# Varying an antibody Fv against a Brevundimonas toxin

The target is a toxin from Brevundimonas.

Target sequence: MARLRISKAARADMRAIFRQSAEMFGLSQADAYVADLHSAFDLIATFPQSGRESRKTEPPVRILPRKAHIILYASDDQGVLILRVRHAREDWLNDPLGHTADTGGEP

Starting Fv, numbered sequentially along each chain: VH: QVQLVQSGAEVKKPGASVKVSCKASGYTFTDYYMHWVRQAPGQGLEWMGRIEPKDGDTKYAPRLQDRVTMTRDTSTSTVYMELSSLRSEDTAVYYCARHSSIGGFDYWGQGTTVTVSS VL: DVVMTQSPLSLPVTLGQPASISCKSSQSIDPDSLFNSLHWFQQRPGQSPRRLIYKIFLLLSGVPDRFSGSGSGTDFTLKISRVEAEDVGVYYCMQSNGDLYTFGQGTRLEIK

The two are predicted to dock like this:
Amino acid sequence: MARLRISKAARADMRAIFRQSAEMFGLSQADAYVADLHSAFDLIATFPQSGRESRKTEPPVRILPRKAHIILYASDDQGVLILRVRHAREDWLNDPLGHTADTGGEP
Amino acid sequence: QVQLVQSGAEVKKPGASVKVSCKASGYTFTDYYMHWVRQAPGQGLEWMGRIEPKDGDTKYAPRLQDRVTMTRDTSTSTVYMELSSLRSEDTAVYYCARHSSIGGFDYWGQGTTVTVSS
Amino acid sequence: DVVMTQSPLSLPVTLGQPASISCKSSQSIDPDSLFNSLHWFQQRPGQSPRRLIYKIFLLLSGVPDRFSGSGSGTDFTLKISRVEAEDVGVYYCMQSNGDLYTFGQGTRLEIK
């Protein structure tokens, strides 16, 4: 079983998902939703090849859809790192490398 | 253990070519990008390019793209960097570096000194 | 073409004191992007470079907690909270944009 790590950015993503879910659907549903995302992390740690490799990134990352979100992660000989948890409808599908001029930190 | 072992030092004349090798061991060679980075004496690091060993895909620094070629041999787990039309400014230590999508440039070769002198 | 500008180029620091190294990119970098990002490396005297920070702020395995990275837009910072003798060397930022990789010119950290 691969060692599981969660990046600082992914931890922030999870907190934002919880807050948003709690506001929209209440605490009980937010807890269940975040728990399901964590169970997907455990799946990734067990089977690091579960996600599809995106060759649009440099270097490639892996993508595992879960509910309304996608889990972006990488693996190497040290284990698995959860990079981000993004909403499935975010721009990551069309520009996974993020190198277009309009992604440069503007609100 | 992951190791990147580079070929030995080279002395070349202006106008010649040099081919530096980097032999990888201790990991699955085709799973990681390999980069080449050089450092002229007393100077900083300059990225030269990278190769994806799985399919041989390359990207090169624009300043060097007309003179640099990177190849690999998956049967020997070795990448090569060839620099042609050498100039005195190409005198440098040349490094290979493995690119992990988690760890960045996590393992570096020992460096290969290339000296271009007339 | 992306230009990476580091400051200062030479940084003498007293042991135990903090150090801060700046890196400016000619291209804006979104800290939430997985694609274009900024990385930090250390090169000790006579050695190959080594990784410190991947994607602005991801502290890598084996790197002491006294190192941290931050920044957004065009301005990025590497901080060392308490400089130790082993921290002597040259520090480089590097931009990656999914296509090209560009190093800054380096910052030499010395103990005074």

Every structure and every change in binding described here is computed rather than measured.

## Trial 1: Heavy-chain S101G

Does heavy-chain S101G help or hurt?

Result: It hurts predicted binding, so the starting design remains the parent, the best design so far.

The substitution removes a hydroxyl from CDR-H3 and gives the backbone more freedom. Neither version can be placed reliably on the target, so contacts cannot explain the loss.

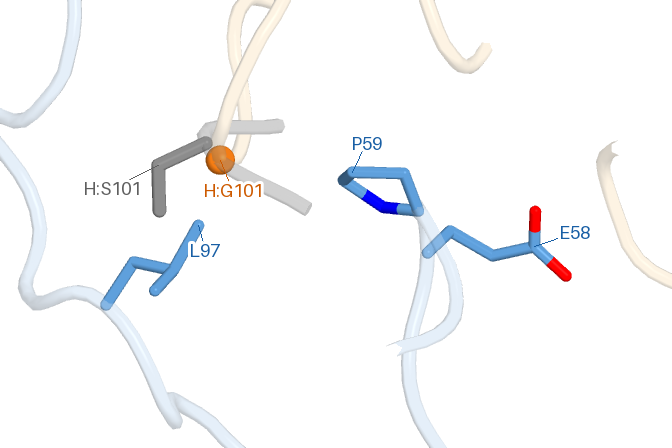
Heavy-chain S101G near target E58, P59 and L97, with the old residue in gray, the new in orange and the target's in blue. Throughout, dashed lines are the polar contacts of just the one model drawn; the discussion ignores those that don't recur across predictions.

## Trial 2: Light-chain Y101S

True or false: light-chain Y101S boosts affinity for the target?

Result: False; predicted affinity goes down, and the parent stays.

Serine keeps a hydroxyl at this CDR-L3 position but gives up the aromatic ring and its reach. Size may matter here, though both poses are too uncertain to show why.

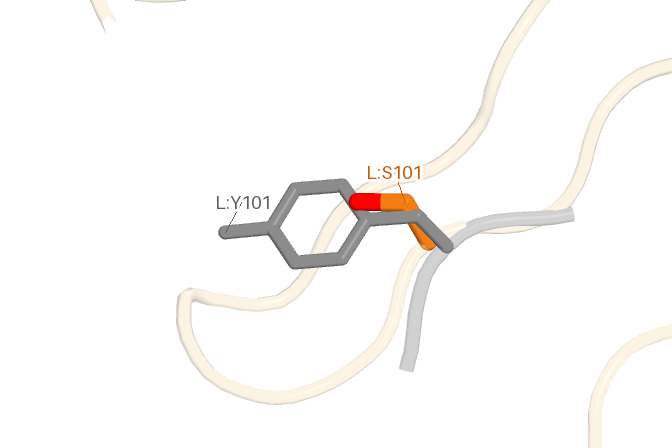
Light-chain Y101S, with no target residue close enough to draw.

## Trial 3: Heavy-chain I102L

Is the heavy-chain I102L variant worse at binding than the parent?

Result: Yes, it is predicted to be worse, and it is set aside.

Leucine matches isoleucine in size but branches one carbon farther from the backbone. That suggests this CDR-H3 position is sensitive to shape, although neither model offers trustworthy contacts.

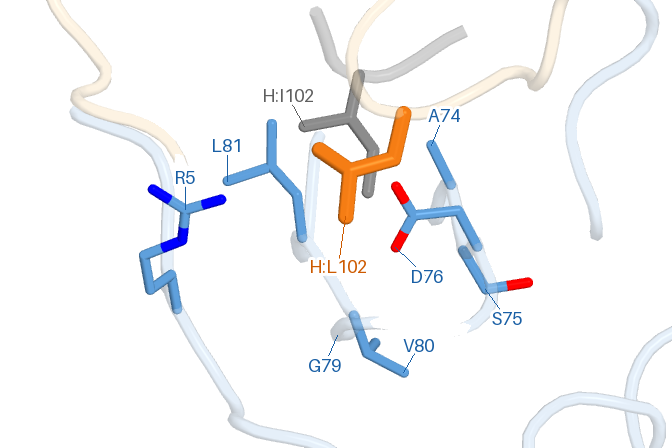
Heavy-chain I102L with nearby target residues, including A74, S75, D76 and L81.

## Trial 4: Light-chain Y101G

In which direction does light-chain Y101G push binding?

Result: Downward, in the prediction. The tyrosine stays.

Glycine removes the CDR-L3 side chain altogether, and again there is no dependable pose. With serine also falling short, the likely lesson is that a small residue cannot stand in for this tyrosine.

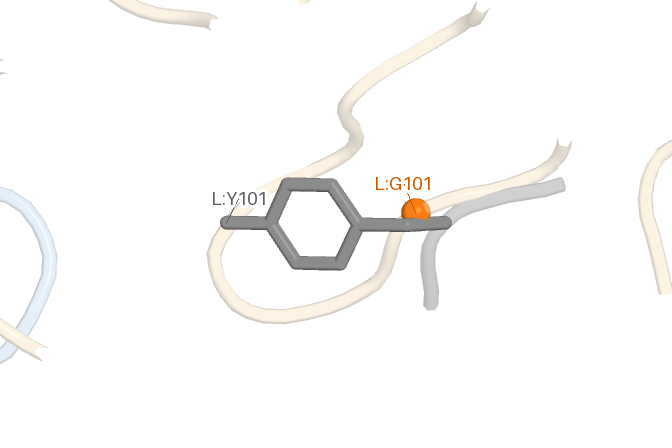
Light-chain Y101G, with no target residue within drawing range.

## Trial 5: Light-chain F57Y

Does light-chain F57Y improve affinity?

Result: Yes, predicted affinity improves, and the variant becomes the parent.

The substitution adds one hydroxyl to a CDR-L2 ring. Where the old parent has no settled position on the target, this variant does, with light-chain Y57 resting against target K8. A ring with a polar tip plausibly suits this spot, since it can both cover the lysine's hydrocarbon stem and form hydrogen bonds.

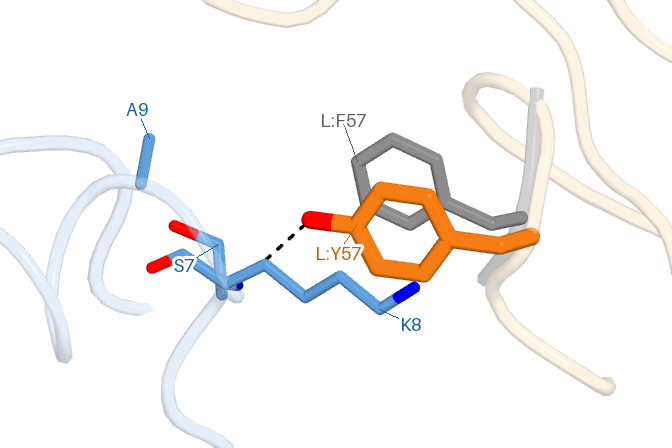
Light-chain F57Y beside target S7, K8 and A9.

## Trial 6: Heavy-chain D55N and light-chain L34I

Do heavy-chain D55N and light-chain L34I together damage the interface?

Result: No, they are predicted to benefit binding, and both are carried forward.

In CDR-H2, heavy-chain D55 has no lasting contact, while the neutral asparagine just grazes target R55. In CDR-L1, light-chain L34 lies against target L83, and isoleucine keeps that contact while adding target T57. The broader packing may be the reason, but neither substitution is tested alone.

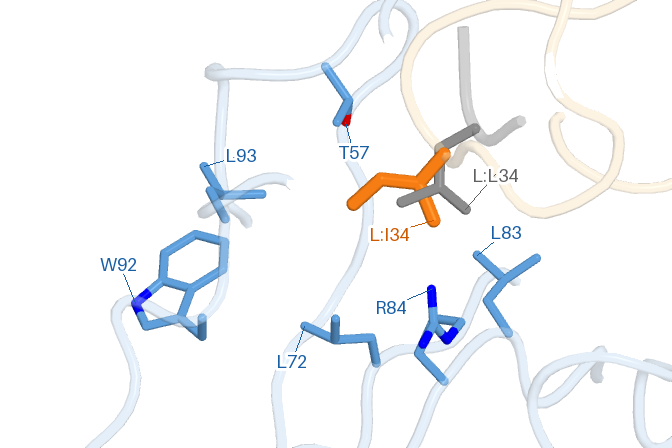
Light-chain L34I among target residues including T57, L72, L83 and W92.

## Trial 7: Heavy-chain R98I and light-chain G98N

Does pairing heavy-chain R98I with light-chain G98N help or hurt?

Result: It hurts predicted binding badly, and neither is kept.

In the parent, heavy-chain R98 in CDR-H3 forms a salt bridge with target D77, and light-chain G98 in CDR-L3 brushes target E58. The variant has no reliable pose. Isoleucine cannot supply the bridge's positive charge, and asparagine may crowd a place that fits glycine, so either could be responsible.

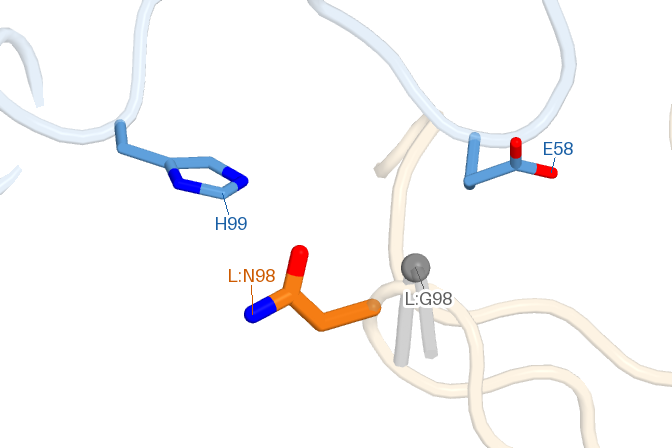
Light-chain G98N near target E58 and target H99.

## Trial 8: Heavy-chain H99D

True or false: heavy-chain H99D raises affinity?

Result: False; predicted affinity falls sharply, and the parent stands.

This CDR-H3 histidine sits against target P59, whereas the aspartate variant cannot be placed with confidence. Aspartate offers no ring for the proline to lean on, and its negative charge is probably unwelcome near target E58.

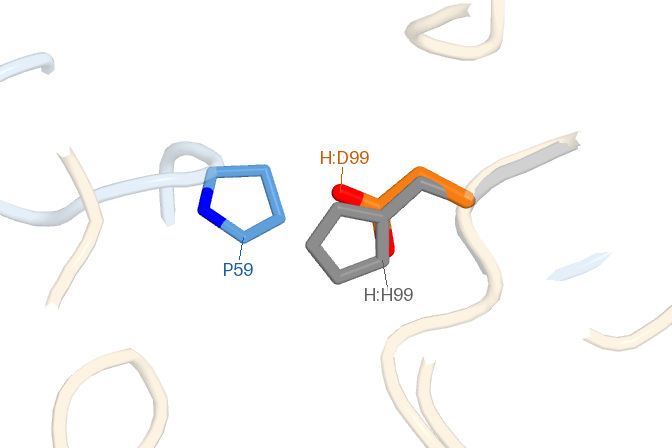
Heavy-chain H99D beside target P59.

## Trial 9: Heavy-chain S100R and light-chain L58I

Is the variant with heavy-chain S100R and light-chain L58I a worse binder than the parent?

Result: Yes, it is predicted to be far worse, and both are dropped.

Heavy-chain S100 in CDR-H3 nestles against target D76 and hydrogen bonds to it, while light-chain L58 in CDR-L2 meets target L81. The variant's pose is uncertain. Arginine may be too bulky despite its complementary charge, or isoleucine's branching may spoil the hydrophobic fit. This trial cannot separate the two.

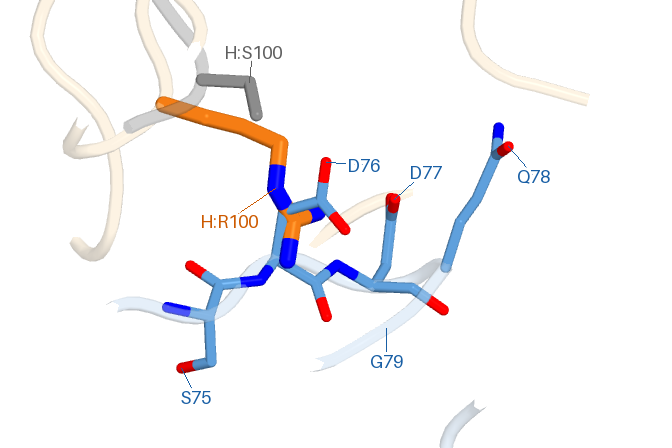
Heavy-chain S100R alongside target residues S75 to G79.

## Trial 10: Heavy-chain Y107N

Which way does heavy-chain Y107N move binding?

Result: Downward, as modelled, so the parent is unchanged.

The CDR-H3 tyrosine only skims target Q78, and asparagine makes no consistent contact. So faint a touch hardly explains the loss, and the ring may also support its own loop.

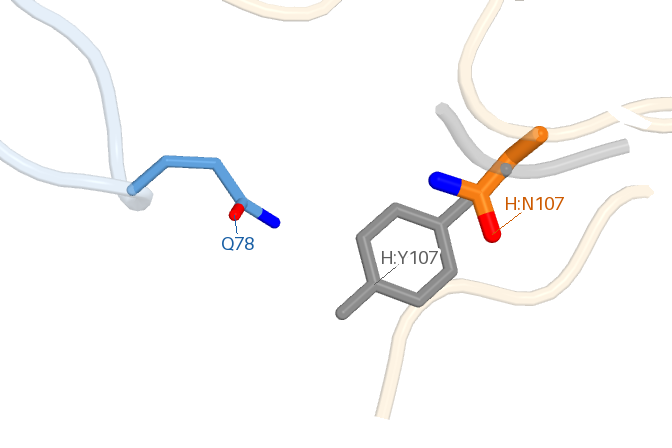
Heavy-chain Y107N near target Q78.

## Trial 11: Light-chain L60S

Can light-chain L60S improve affinity?

Result: Yes, computed affinity improves, and this is the new parent.

Neither residue at this CDR-L2 position steadily touches the target. Elsewhere, light-chain K55 gains contact with target L81. Heavy-chain Y33 and S100 lose their packing against target P60 and D76 respectively, and heavy-chain S101 loses a hydrogen bond to the backbone of target S75. These mixed changes do not explain the gain, which may be an indirect effect on the loop.

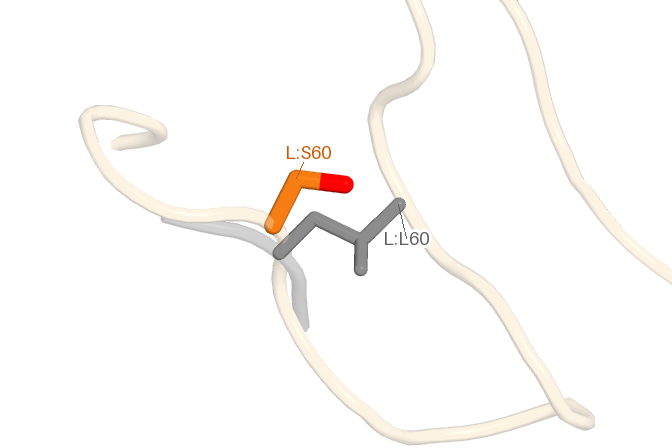
Light-chain L60S, with no target residue near enough to show.

## Trial 12: Heavy-chain H99Y

Does heavy-chain H99Y damage the interface?

Result: No, it is expected to benefit binding, and it joins the parent.

Like histidine, tyrosine lies against target P59. Heavy-chain Y33 now meets that proline too, and light-chain I34 reaches target V61. Taken with the aspartate variant, this suggests that the position favors a ring, with a larger, uncharged one covering the proline better.

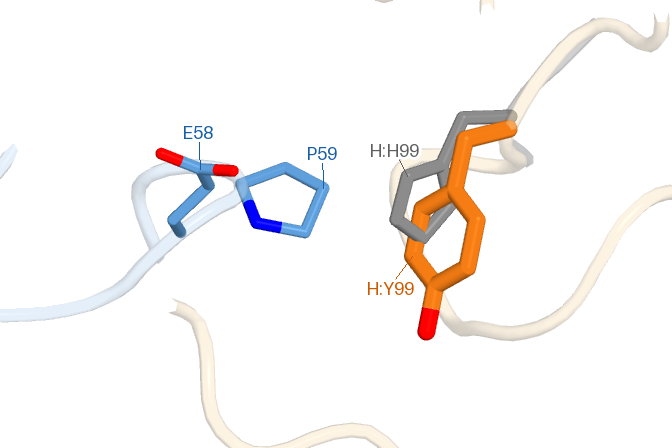
Heavy-chain H99Y beside target E58 and P59.

## Trial 13: Heavy-chain I102M and light-chain S61Q

Do heavy-chain I102M and light-chain S61Q help or hurt?

Result: Neither. Predicted binding is about the same, and the parent is retained.

Methionine keeps isoleucine's contacts with target A74, S75, D76 and L81 and adds target G79 and V80. In CDR-L2, glutamine settles against target Q78, which serine scarcely reaches. Hydrogen bonds appear between heavy-chain S101 and the target S75 backbone, and between the light-chain L59 backbone and target R5. Heavy-chain D106 is also no longer close to the like-charged target D77.

The extra contacts bring no clear gain, perhaps because holding two flexible side chains still has a cost.

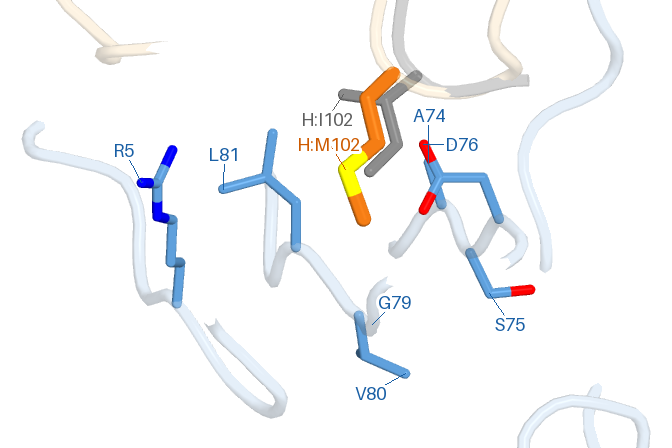
Heavy-chain I102M among target residues including A74, D76, G79, V80 and L81.

## Trial 14: Heavy-chain R98K

True or false: heavy-chain R98K strengthens binding?

Result: False; modelled affinity goes down, and arginine stays.

Lysine keeps the positive charge but loses the salt bridge to target D77. Heavy-chain Y107 picks up a hydrogen bond to that aspartate, apparently too little to compensate. The bridge seems to need arginine's longer reach and broad, flat tip.

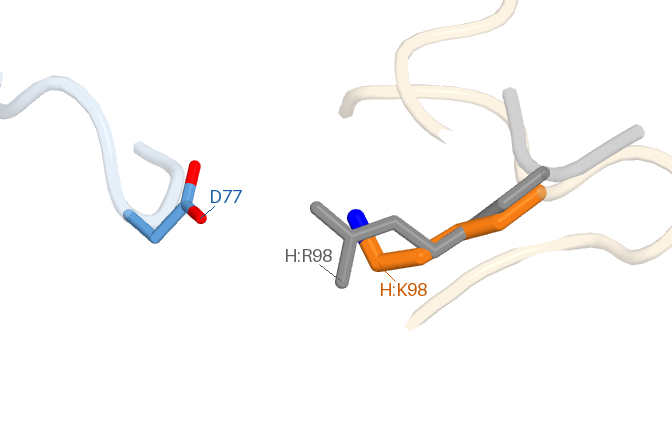
Heavy-chain R98K near target D77.

## Trial 15: Heavy-chain R50K

Does the heavy-chain R50K variant bind worse than the parent?

Result: Yes, it is predicted to be worse, and it is not kept.

Both residues form a salt bridge from CDR-H2 to target E58, but with lysine the pose shifts. Heavy-chain H35 and Y99 gain contacts with target E58, and light-chain Y54 hydrogen bonds to target D76. Meanwhile, heavy-chain K59 loses its own bridge to target E58, and heavy-chain Y32 and Y33 come away from target D76 and P59 respectively. The shorter side chain may preserve its bridge at its neighbors' expense.

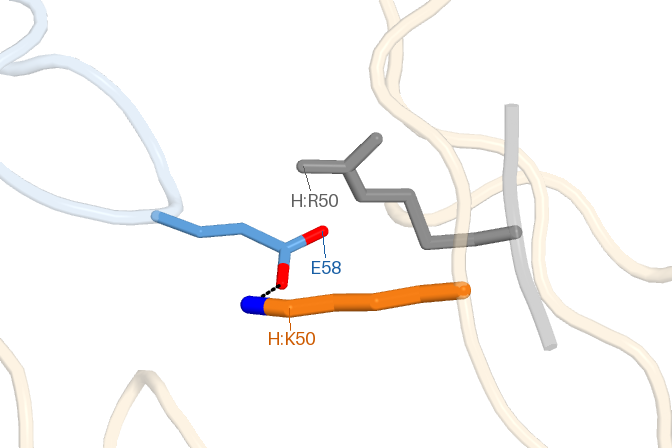
Heavy-chain R50K beside target E58.

## The overall best design

The best design is the trial 12 variant, predicted to bind far better than the start. It carries heavy-chain D55N and H99Y with light-chain L34I, F57Y and L60S.

Final sequence: VH: QVQLVQSGAEVKKPGASVKVSCKASGYTFTDYYMHWVRQAPGQGLEWMGRIEPKNGDTKYAPRLQDRVTMTRDTSTSTVYMELSSLRSEDTAVYYCARYSSIGGFDYWGQGTTVTVSS VL: DVVMTQSPLSLPVTLGQPASISCKSSQSIDPDSIFNSLHWFQQRPGQSPRRLIYKIYLLSSGVPDRFSGSGSGTDFTLKISRVEAEDVGVYYCMQSNGDLYTFGQGTRLEIK

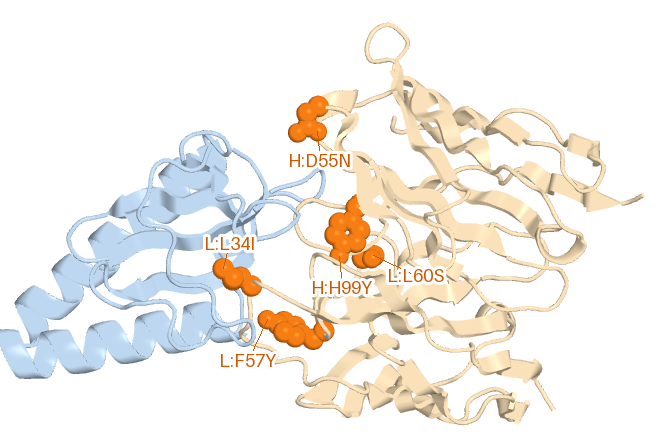
The final complex, with the target in pale blue, the binder in pale orange and side chains that differ from the start as orange spheres.

## What this target wants from a binder

The predictions favor well-placed positive charges facing the target's acidic loops. Heavy-chain R50 and K59 pair with target E58, and heavy-chain R98 with target D77. Both arginines outperform lysine. Heavy-chain E52 adds a bridge of the opposite polarity to target R55.

They also favor tyrosines. Heavy-chain Y33 and Y99 cover target P59, light-chain Y101 hydrogen bonds to target E58, and light-chain Y57 lies against target K8 while hydrogen bonding to its backbone.

Hydrophobic side chains cover the target's strands: heavy-chain I102 and light-chain L58 meet target L81, and light-chain I34 meets target V61 and L83. Isoleucine beats leucine at heavy-chain 102, where methionine appears tolerated in the pair tested. Small polar residues have a place too, with heavy-chain S100 hydrogen bonding to target D76 and serine preferred over leucine at light-chain 60.

The predictions argue against aspartate at heavy-chain 99, against shrinking light-chain Y101 or heavy-chain Y107, and against glycine at heavy-chain 101. They also disfavor heavy-chain R98I paired with light-chain G98N, and heavy-chain S100R paired with light-chain L58I. On this surface, matching a charge or adding contacts seems to pay only when the side chain's reach and shape fit as well.